The target is a phosphocarrier protein from Thermodesulfobacteriota, or possibly one domain of it.

Target sequence: MGLTALTDQVTEIEQEFVVPNKLGFHARVAAQIVKTASRFRSDVRLIKDETSVNGKSILDVLSLECPQGTTVKVITRGDDAEDALKAVAELFQSKFGES

Starting nanobody, numbered sequentially along the chain: QVQLQESGGGLVQAGGSLRLSCAASGSSISDYSAGWYRQAPGKQRELVAAISSSGRTYYANSVKGRFTISRDNAANTVYLQMNSLKPEDTAVYYCNVWRDGRYSEFVDYWGQGTQVTVSS

Structure prediction before any mutation:
Amino acid sequence: MGLTALTDQVTEIEQEFVVPNKLGFHARVAAQIVKTASRFRSDVRLIKDETSVNGKSILDVLSLECPQGTTVKVITRGDDAEDALKAVAELFQSKFGES
Amino acid sequence: QVQLQESGGGLVQAGGSLRLSCAASGSSISDYSAGWYRQAPGKQRELVAAISSSGRTYYANSVKGRFTISRDNAANTVYLQMNSLKPEDTAVYYCNVWRDGRYSEFVDYWGQGTQVTVSS
Repeated sequence: MGLTALTDQVTEIEQEFVVPNKLGFHARVAAQIVKTASRFRSDVRLIKDETSVNGKSILDVLSLECPQGTTVKVITRGDDAEDALKAVAELFQSKFGES
Repeated sequence: QVQLQESGGGLVQAGGSLRLSCAASGSSISDYSAGWYRQAPGKQRELVAAISSSGRTYYANSVKGRFTISRDNAANTVYLQMNSLKPEDTAVYYCNVWRDGRYSEFVDYWGQGTQVTVSS
């Protein structure tokens, strides 16, 4: 993970996470990600392998098909990218409030 | 409050078809999105198909071209048409409906599941 300086002084940063909860990305977890990401002006993208989806769309997050143990990269880009990434990271760290 | 009841599962030979129904009662689900999940013994529950309240659909790669999700809001029911069934489709299939929680409280409901068994 690293902070990348952008040419227009727009911050873009990324971090990888392992999906920690038994049910993975089901509707409730997808909604938590979307609700958290939507608090921020930054773009939020979720990436598995080569597939990139909009982290502010429940159906898109679901379509990534992320069971427990899947590695997902989160990329945030914008003025509040650091805060957005931190907020999303906290969801993974807390296992989305699930076992 | 919404209660969901799946039906239409059973035993079918490989290559056959089944249509699953998810009937909702208590309240209308017309503003809800819906999905079908499946769980085989010893495996994690996985999303099979989903449909938004506006009709946008998603299918897992393993079922694309073989399964079709649809909804009939007048009947308060969501369907999964399963064609060209394979033994690996054997699982308990669960219906799930949810309301978008982006700017409001997230709400979802699950059915009890219906067994689909595909014999070779």

All structures and binding outcomes here are computed predictions, with no assay behind them.

## Position 58 in CDR2

What does Y58N do to the starting nanobody? It is predicted to weaken binding. Asparagine replaces a broad aromatic ring with a short amide, but neither version settles reliably on the target, so contacts cannot explain the result. The starting design remains the template, the best design so far.

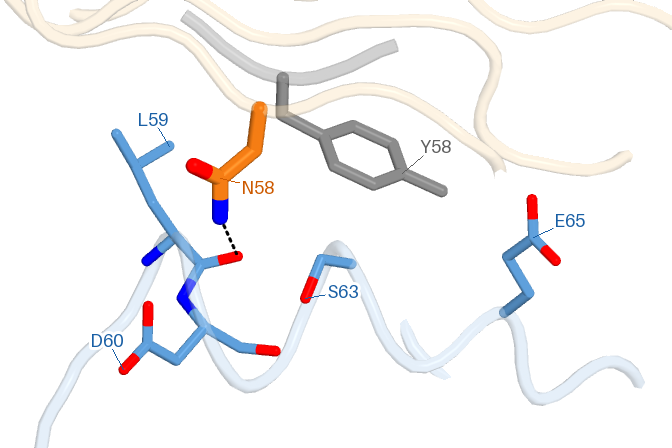
Y58N near target Leu59, Asp60, Ser63 and Glu65, with the old side chain gray, the new one orange and target residues blue. In every panel, a dashed line is a polar contact in that particular model; a bond that most other predictions lack is treated as absent in the text.

## Position 106 in CDR3

How does F106L fare? This candidate is a poorer predicted binder and is dropped. Leucine is still hydrophobic but lacks phenylalanine's flat ring. With both poses uncertain, we cannot point to a lost contact.

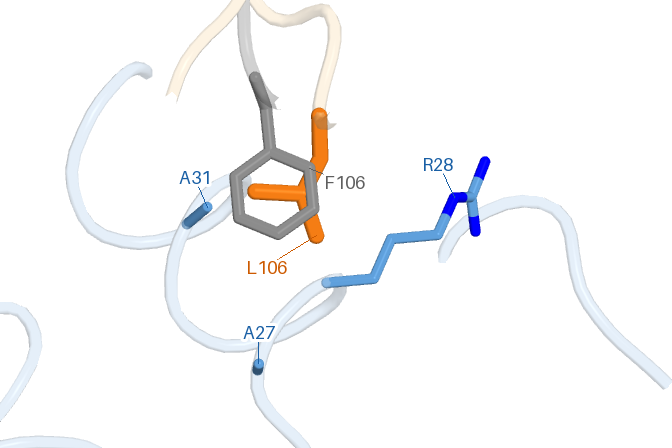
F106L beside target Ala27, Arg28 and Ala31.

## A hydroxyl at 106

What about F106Y, which keeps the ring and adds a hydroxyl? Predicted binding weakens, so Phe106 stays. The nanobody still has no dependable placement from which to read a cause.

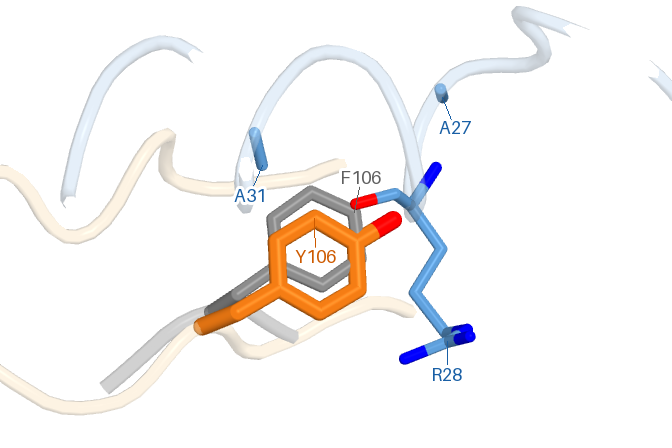
F106Y with target Ala27, Arg28 and Ala31.

## Positions 50 and 103

Does pairing A50S in CDR2 with Y103V in CDR3 help? The pair is predicted to weaken binding, and neither edit is kept. One adds polarity and the other removes a ring, but their effects cannot be separated and the pose remains unresolved.

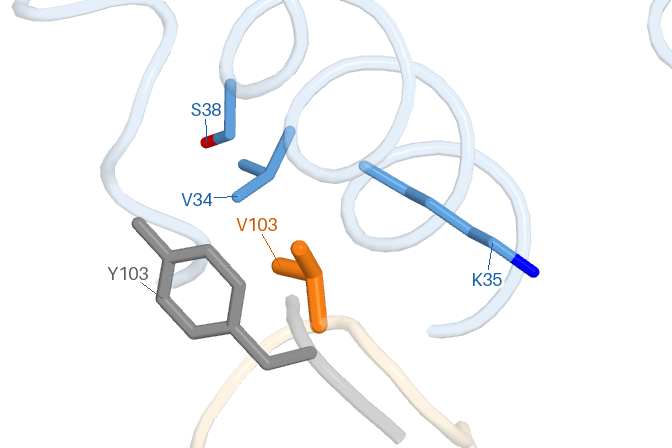
Y103V near target Val34, Lys35 and Ser38.

## Position 101 in CDR3

What happens with G101D? It is predicted to strengthen binding, and this candidate becomes the template. The nanobody now takes a defined pose, although Asp101 makes no consistent contact with the target. Replacing a flexible glycine may restrict the loop's shape, but that is an inference.

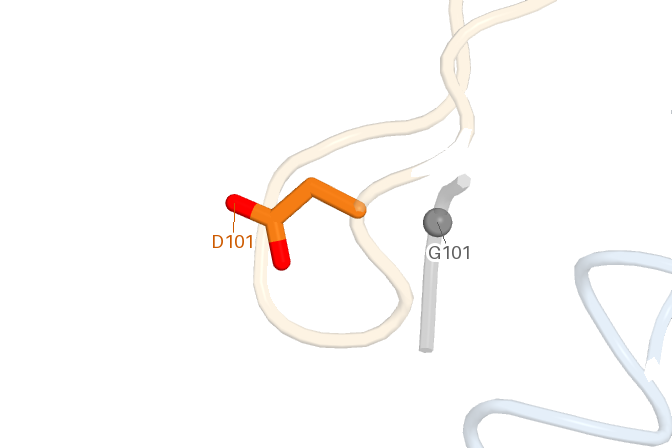
G101D with the old binder laid onto the new pose and no target residue close enough to draw.

## Positions 50 and 108

How do A50V and CDR3's D108E perform together? They make a much better predicted binder, and both enter the template. Where Ala50 only grazed target Leu59, the larger Val50 rests against it. Asp108 hardly reached target Ala27, whereas Glu108, one carbon longer, lies against target His26 and Ala27 and hydrogen-bonds to His26 and the Ala27 backbone.

The binder's Tyr37 and Trp110 also meet His26, and its Arg45 meets target Leu23, while its Arg56 loses a hydrogen bond to target Ser57. Better reach plausibly helps at both edited sites, though this candidate cannot divide the credit.

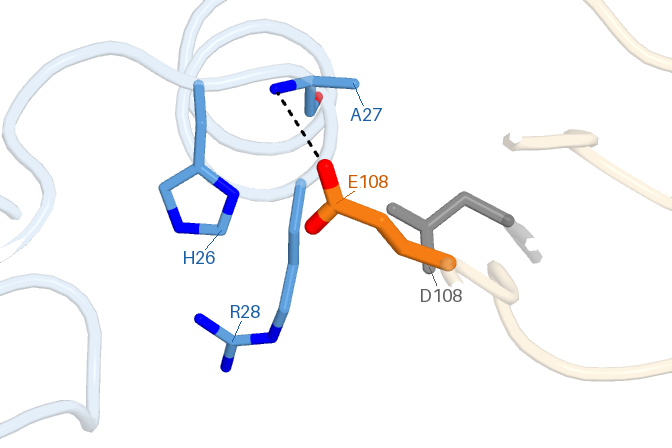
D108E beside target His26, Ala27 and Arg28.

## Positions 50 and 54

What if V50A is combined with S54D in CDR2? Predicted binding weakens sharply, so the template stands. Alanine again only brushes target Leu59, and position 54 has no lasting contact as either serine or aspartate. Farther away, the binder's Glu108 and Trp110 stop nestling against target His26, and Glu108 loses its bond to the Ala27 backbone. The smaller side chain at 50 is the likelier cause, though two things change at once.

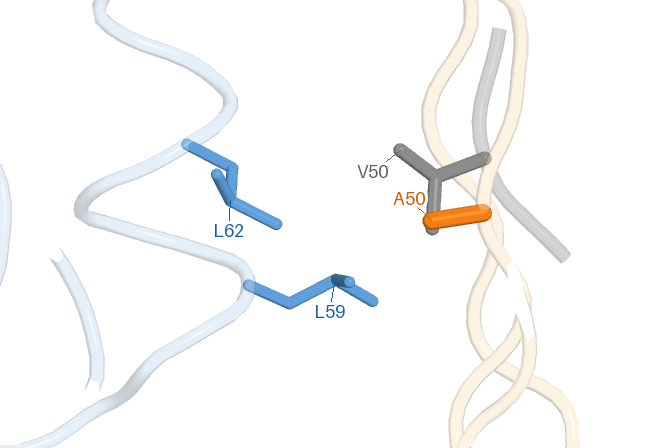
V50A with target Leu59 and Leu62.

## Position 102 in CDR3

Does R102I make a difference? Predicted binding is about the same, and the edit is not kept. Arg102 had no regular partner, while Ile102 leans on target Val34 and Lys35. Meanwhile, the binder's Glu108 and Trp110 lose their packing with target His26, and Glu108 its bond to the Ala27 backbone. The gains and losses may cancel.

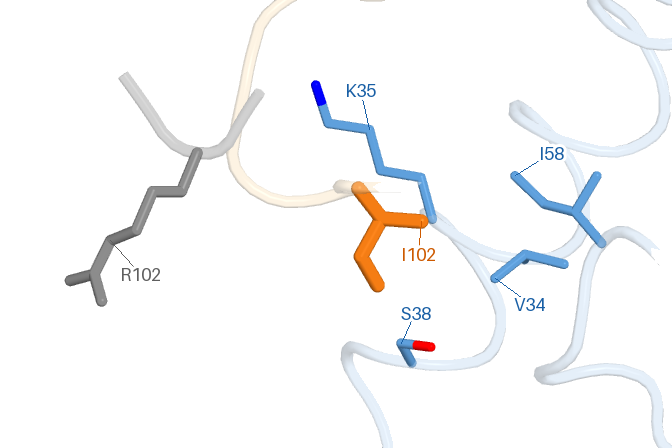
R102I near target Val34, Lys35, Ser38 and Ile58, with the old binder laid onto the new pose.

## Aromatic swaps at 58 and 106

What comes of Y58F together with F106W? The result is a far poorer predicted binder, and both edits are dropped. The template's Tyr58 lies against target Leu59, Ser63 and Glu65, hydrogen-bonding to Glu65 and the Ser63 backbone. Phe58, lacking the hydroxyl, keeps only the packing with Ser63.

Trp106 covers target Ala27, Arg28 and Ala31 as Phe106 did, but the binder's Tyr37 and Glu108 lose packing with target His26, and its Arg45 with Leu23. Either the missing hydroxyl or the bulkier ring could be responsible.

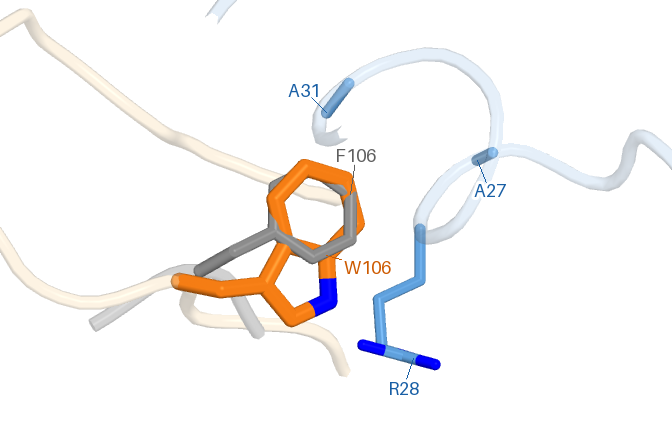
F106W against target Ala27, Arg28 and Ala31.

## A charge at 58

How does Y58K compare with the template? It is predicted to weaken binding, so Tyr58 stays. Lysine still touches target Leu59 and Ser63 and forms a salt bridge with Asp60, but gives up tyrosine's hydrogen bonds and its contact with Glu65. The binder's framework residues Tyr37, Gln44 and Arg45 also slip from target His26, Pro67 and Leu23, respectively. The charge pair apparently cannot replace a rigid ring with a well-placed hydroxyl.

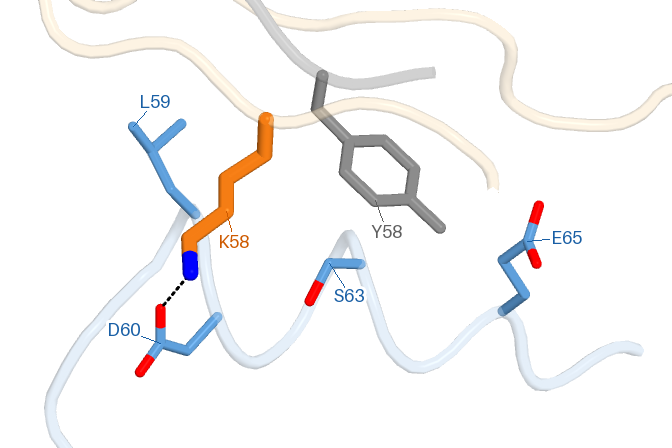
Y58K among target Leu59, Asp60, Ser63 and Glu65.

## Positions 100 and 106

What do the CDR3 edits D100I and F106H do? Together they greatly weaken predicted binding and are discarded. In the template, Asp100 forms a salt bridge with target Lys35, and Phe106 covers target Ala27, Arg28 and Ala31. With the charge removed and the ring made smaller and more polar, the candidate has no reliable pose. Either edit could account for that.

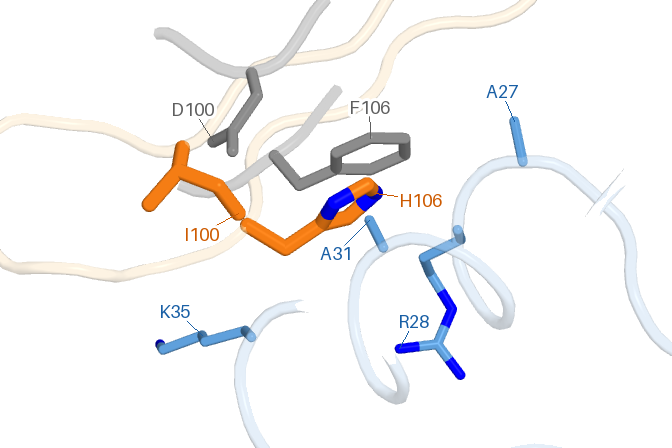
F106H and D100I with target Ala27, Arg28, Ala31 and Lys35.

## Position 98 in CDR3

What is the effect of W98I? It gives a much poorer predicted binder, and Trp98 is retained. Tryptophan spans target Ala27 and Leu62, while with isoleucine the nanobody's placement becomes uncertain. Both are hydrophobic, so the size and flatness of tryptophan probably matter.

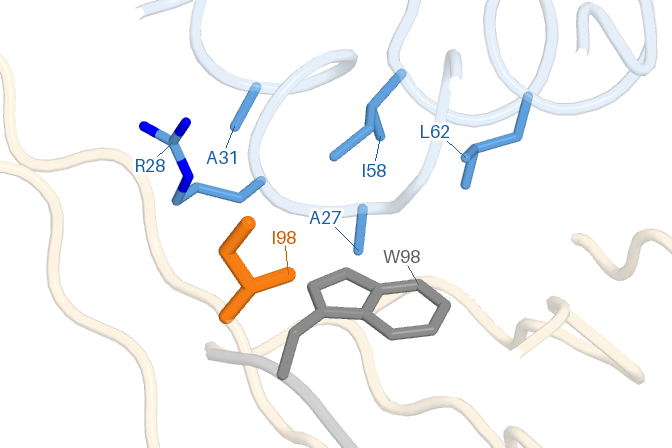
W98I near target Ala27, Arg28, Ala31, Ile58 and Leu62.

## Revisiting 58 and 106

How do Y58N and F106Y fare together on the current template? Predicted binding falls steeply, and neither is adopted. Tyr58's contacts around target Ser63 and Glu65 and Phe106's around Ala27 give way to an unresolved pose. Asparagine may be too short, and the hydroxyl at 106 may suit that largely nonpolar patch badly. Each edit alone also hurt the starting design's prediction, so both may contribute.

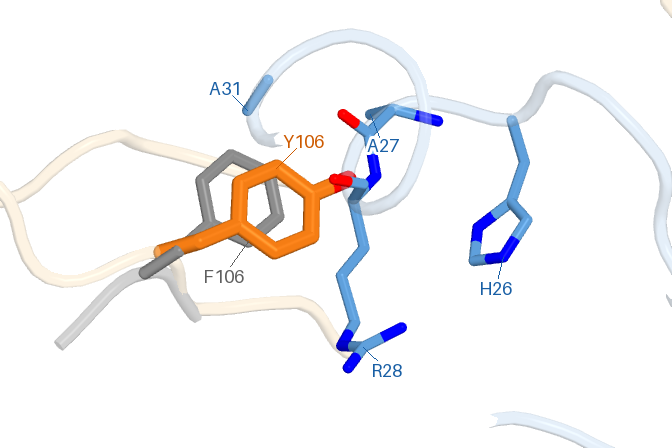
F106Y near target His26, Ala27, Arg28 and Ala31, with the variant laid onto the earlier design's pose.

## Threonine at 100

What does D100T do alone? It is predicted to weaken binding, and the template is unchanged. Neutral threonine loses the salt bridge to target Lys35 and finds no steady replacement. The binder's Glu108 also loses hold of target His26, and its Gln44 leaves Pro67, although its Asn61 backbone gains a hydrogen bond to target Glu65. Aspartate's charge may help position CDR3 in this template.

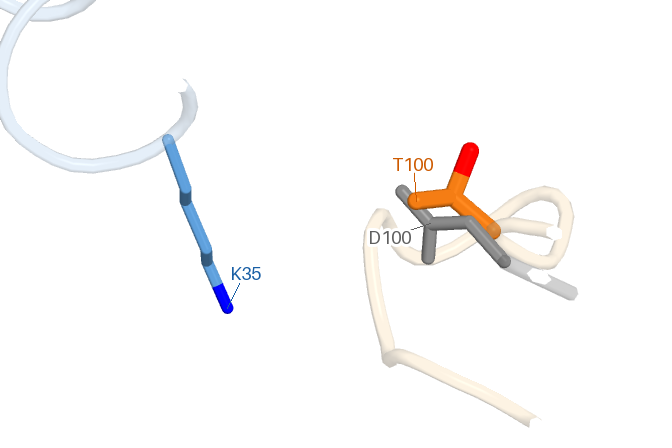
D100T beside target Lys35.

## Position 99 in CDR3

What follows from R99G? It is predicted to strengthen binding greatly, and this candidate becomes the template. Neither arginine nor glycine engages the target consistently, and the binder's Tyr37 even loses contact with target His26, so contacts do not explain the gain. Glycine might let the loop bend more comfortably, or removing a positive charge might help near target Arg28 and Lys35.

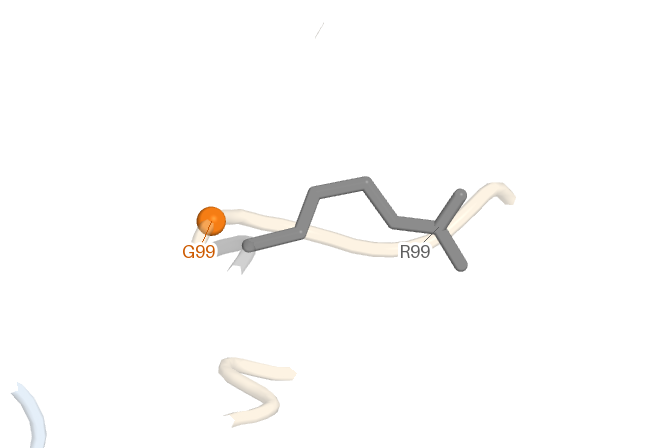
R99G, with no target residue close enough to draw.

## Position 54 in CDR2

Does S54D matter by itself? Predicted binding is essentially unchanged, so Ser54 stays. Neither side chain has a steady target contact, though the binder's Trp110 loses its packing with target His26. This supports V50A as the cause of the earlier pair's decline, although the template has since changed.

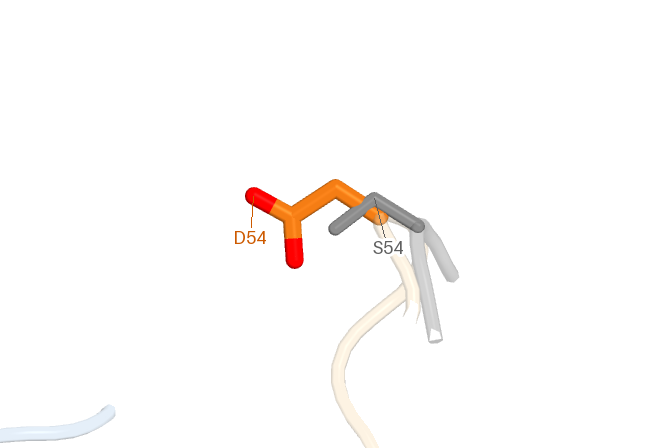
S54D, with no target residue near enough to show.

## What the target wants

The best design carries A50V, R99G, G101D and D108E. It is a far better predicted binder than the start, with a confidently modelled interface.

Final sequence: QVQLQESGGGLVQAGGSLRLSCAASGSSISDYSAGWYRQAPGKQRELVAVISSSGRTYYANSVKGRFTISRDNAANTVYLQMNSLKPEDTAVYYCNVWGDDRYSEFVEYWGQGTQVTVSS

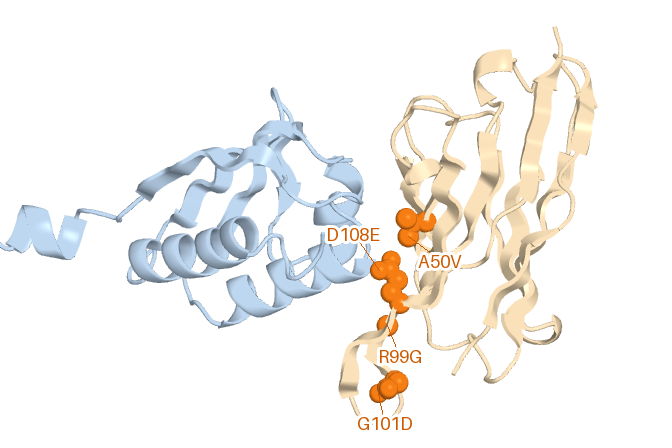
The whole final complex, with the target pale blue, the binder pale orange and side chains that differ from the start as orange spheres.

The predictions favor hydrophobic cover for the target's helices: the binder's Trp98 across Ala27 and Leu62, Phe106 over Ala27, Arg28 and Ala31, and Val50 against Leu59. They also favor polar groups with enough reach. The binder's Tyr58 hydrogen-bonds to target Glu65 and the Ser63 backbone, and its Glu108, introduced alongside Val50, to His26 and the backbone of Ala27 and Arg28.

The framework completes the modelled interface, with Gln44 at target Pro67 and Gln68, Arg45 at Leu23, Leu47 at Leu62 and Trp110 at His26. Within CDR3, the predictions prefer Gly99 and Asp101, apparently for indirect reasons, and Asp100, although its salt bridge is not among the final contacts.

They argue against shrinking Trp98 or Val50, replacing Tyr58 or Phe106, and removing the charge at 100. A new contact alone, such as Lys58's salt bridge or Ile102's packing, brings no predicted gain here when other parts of the interface loosen.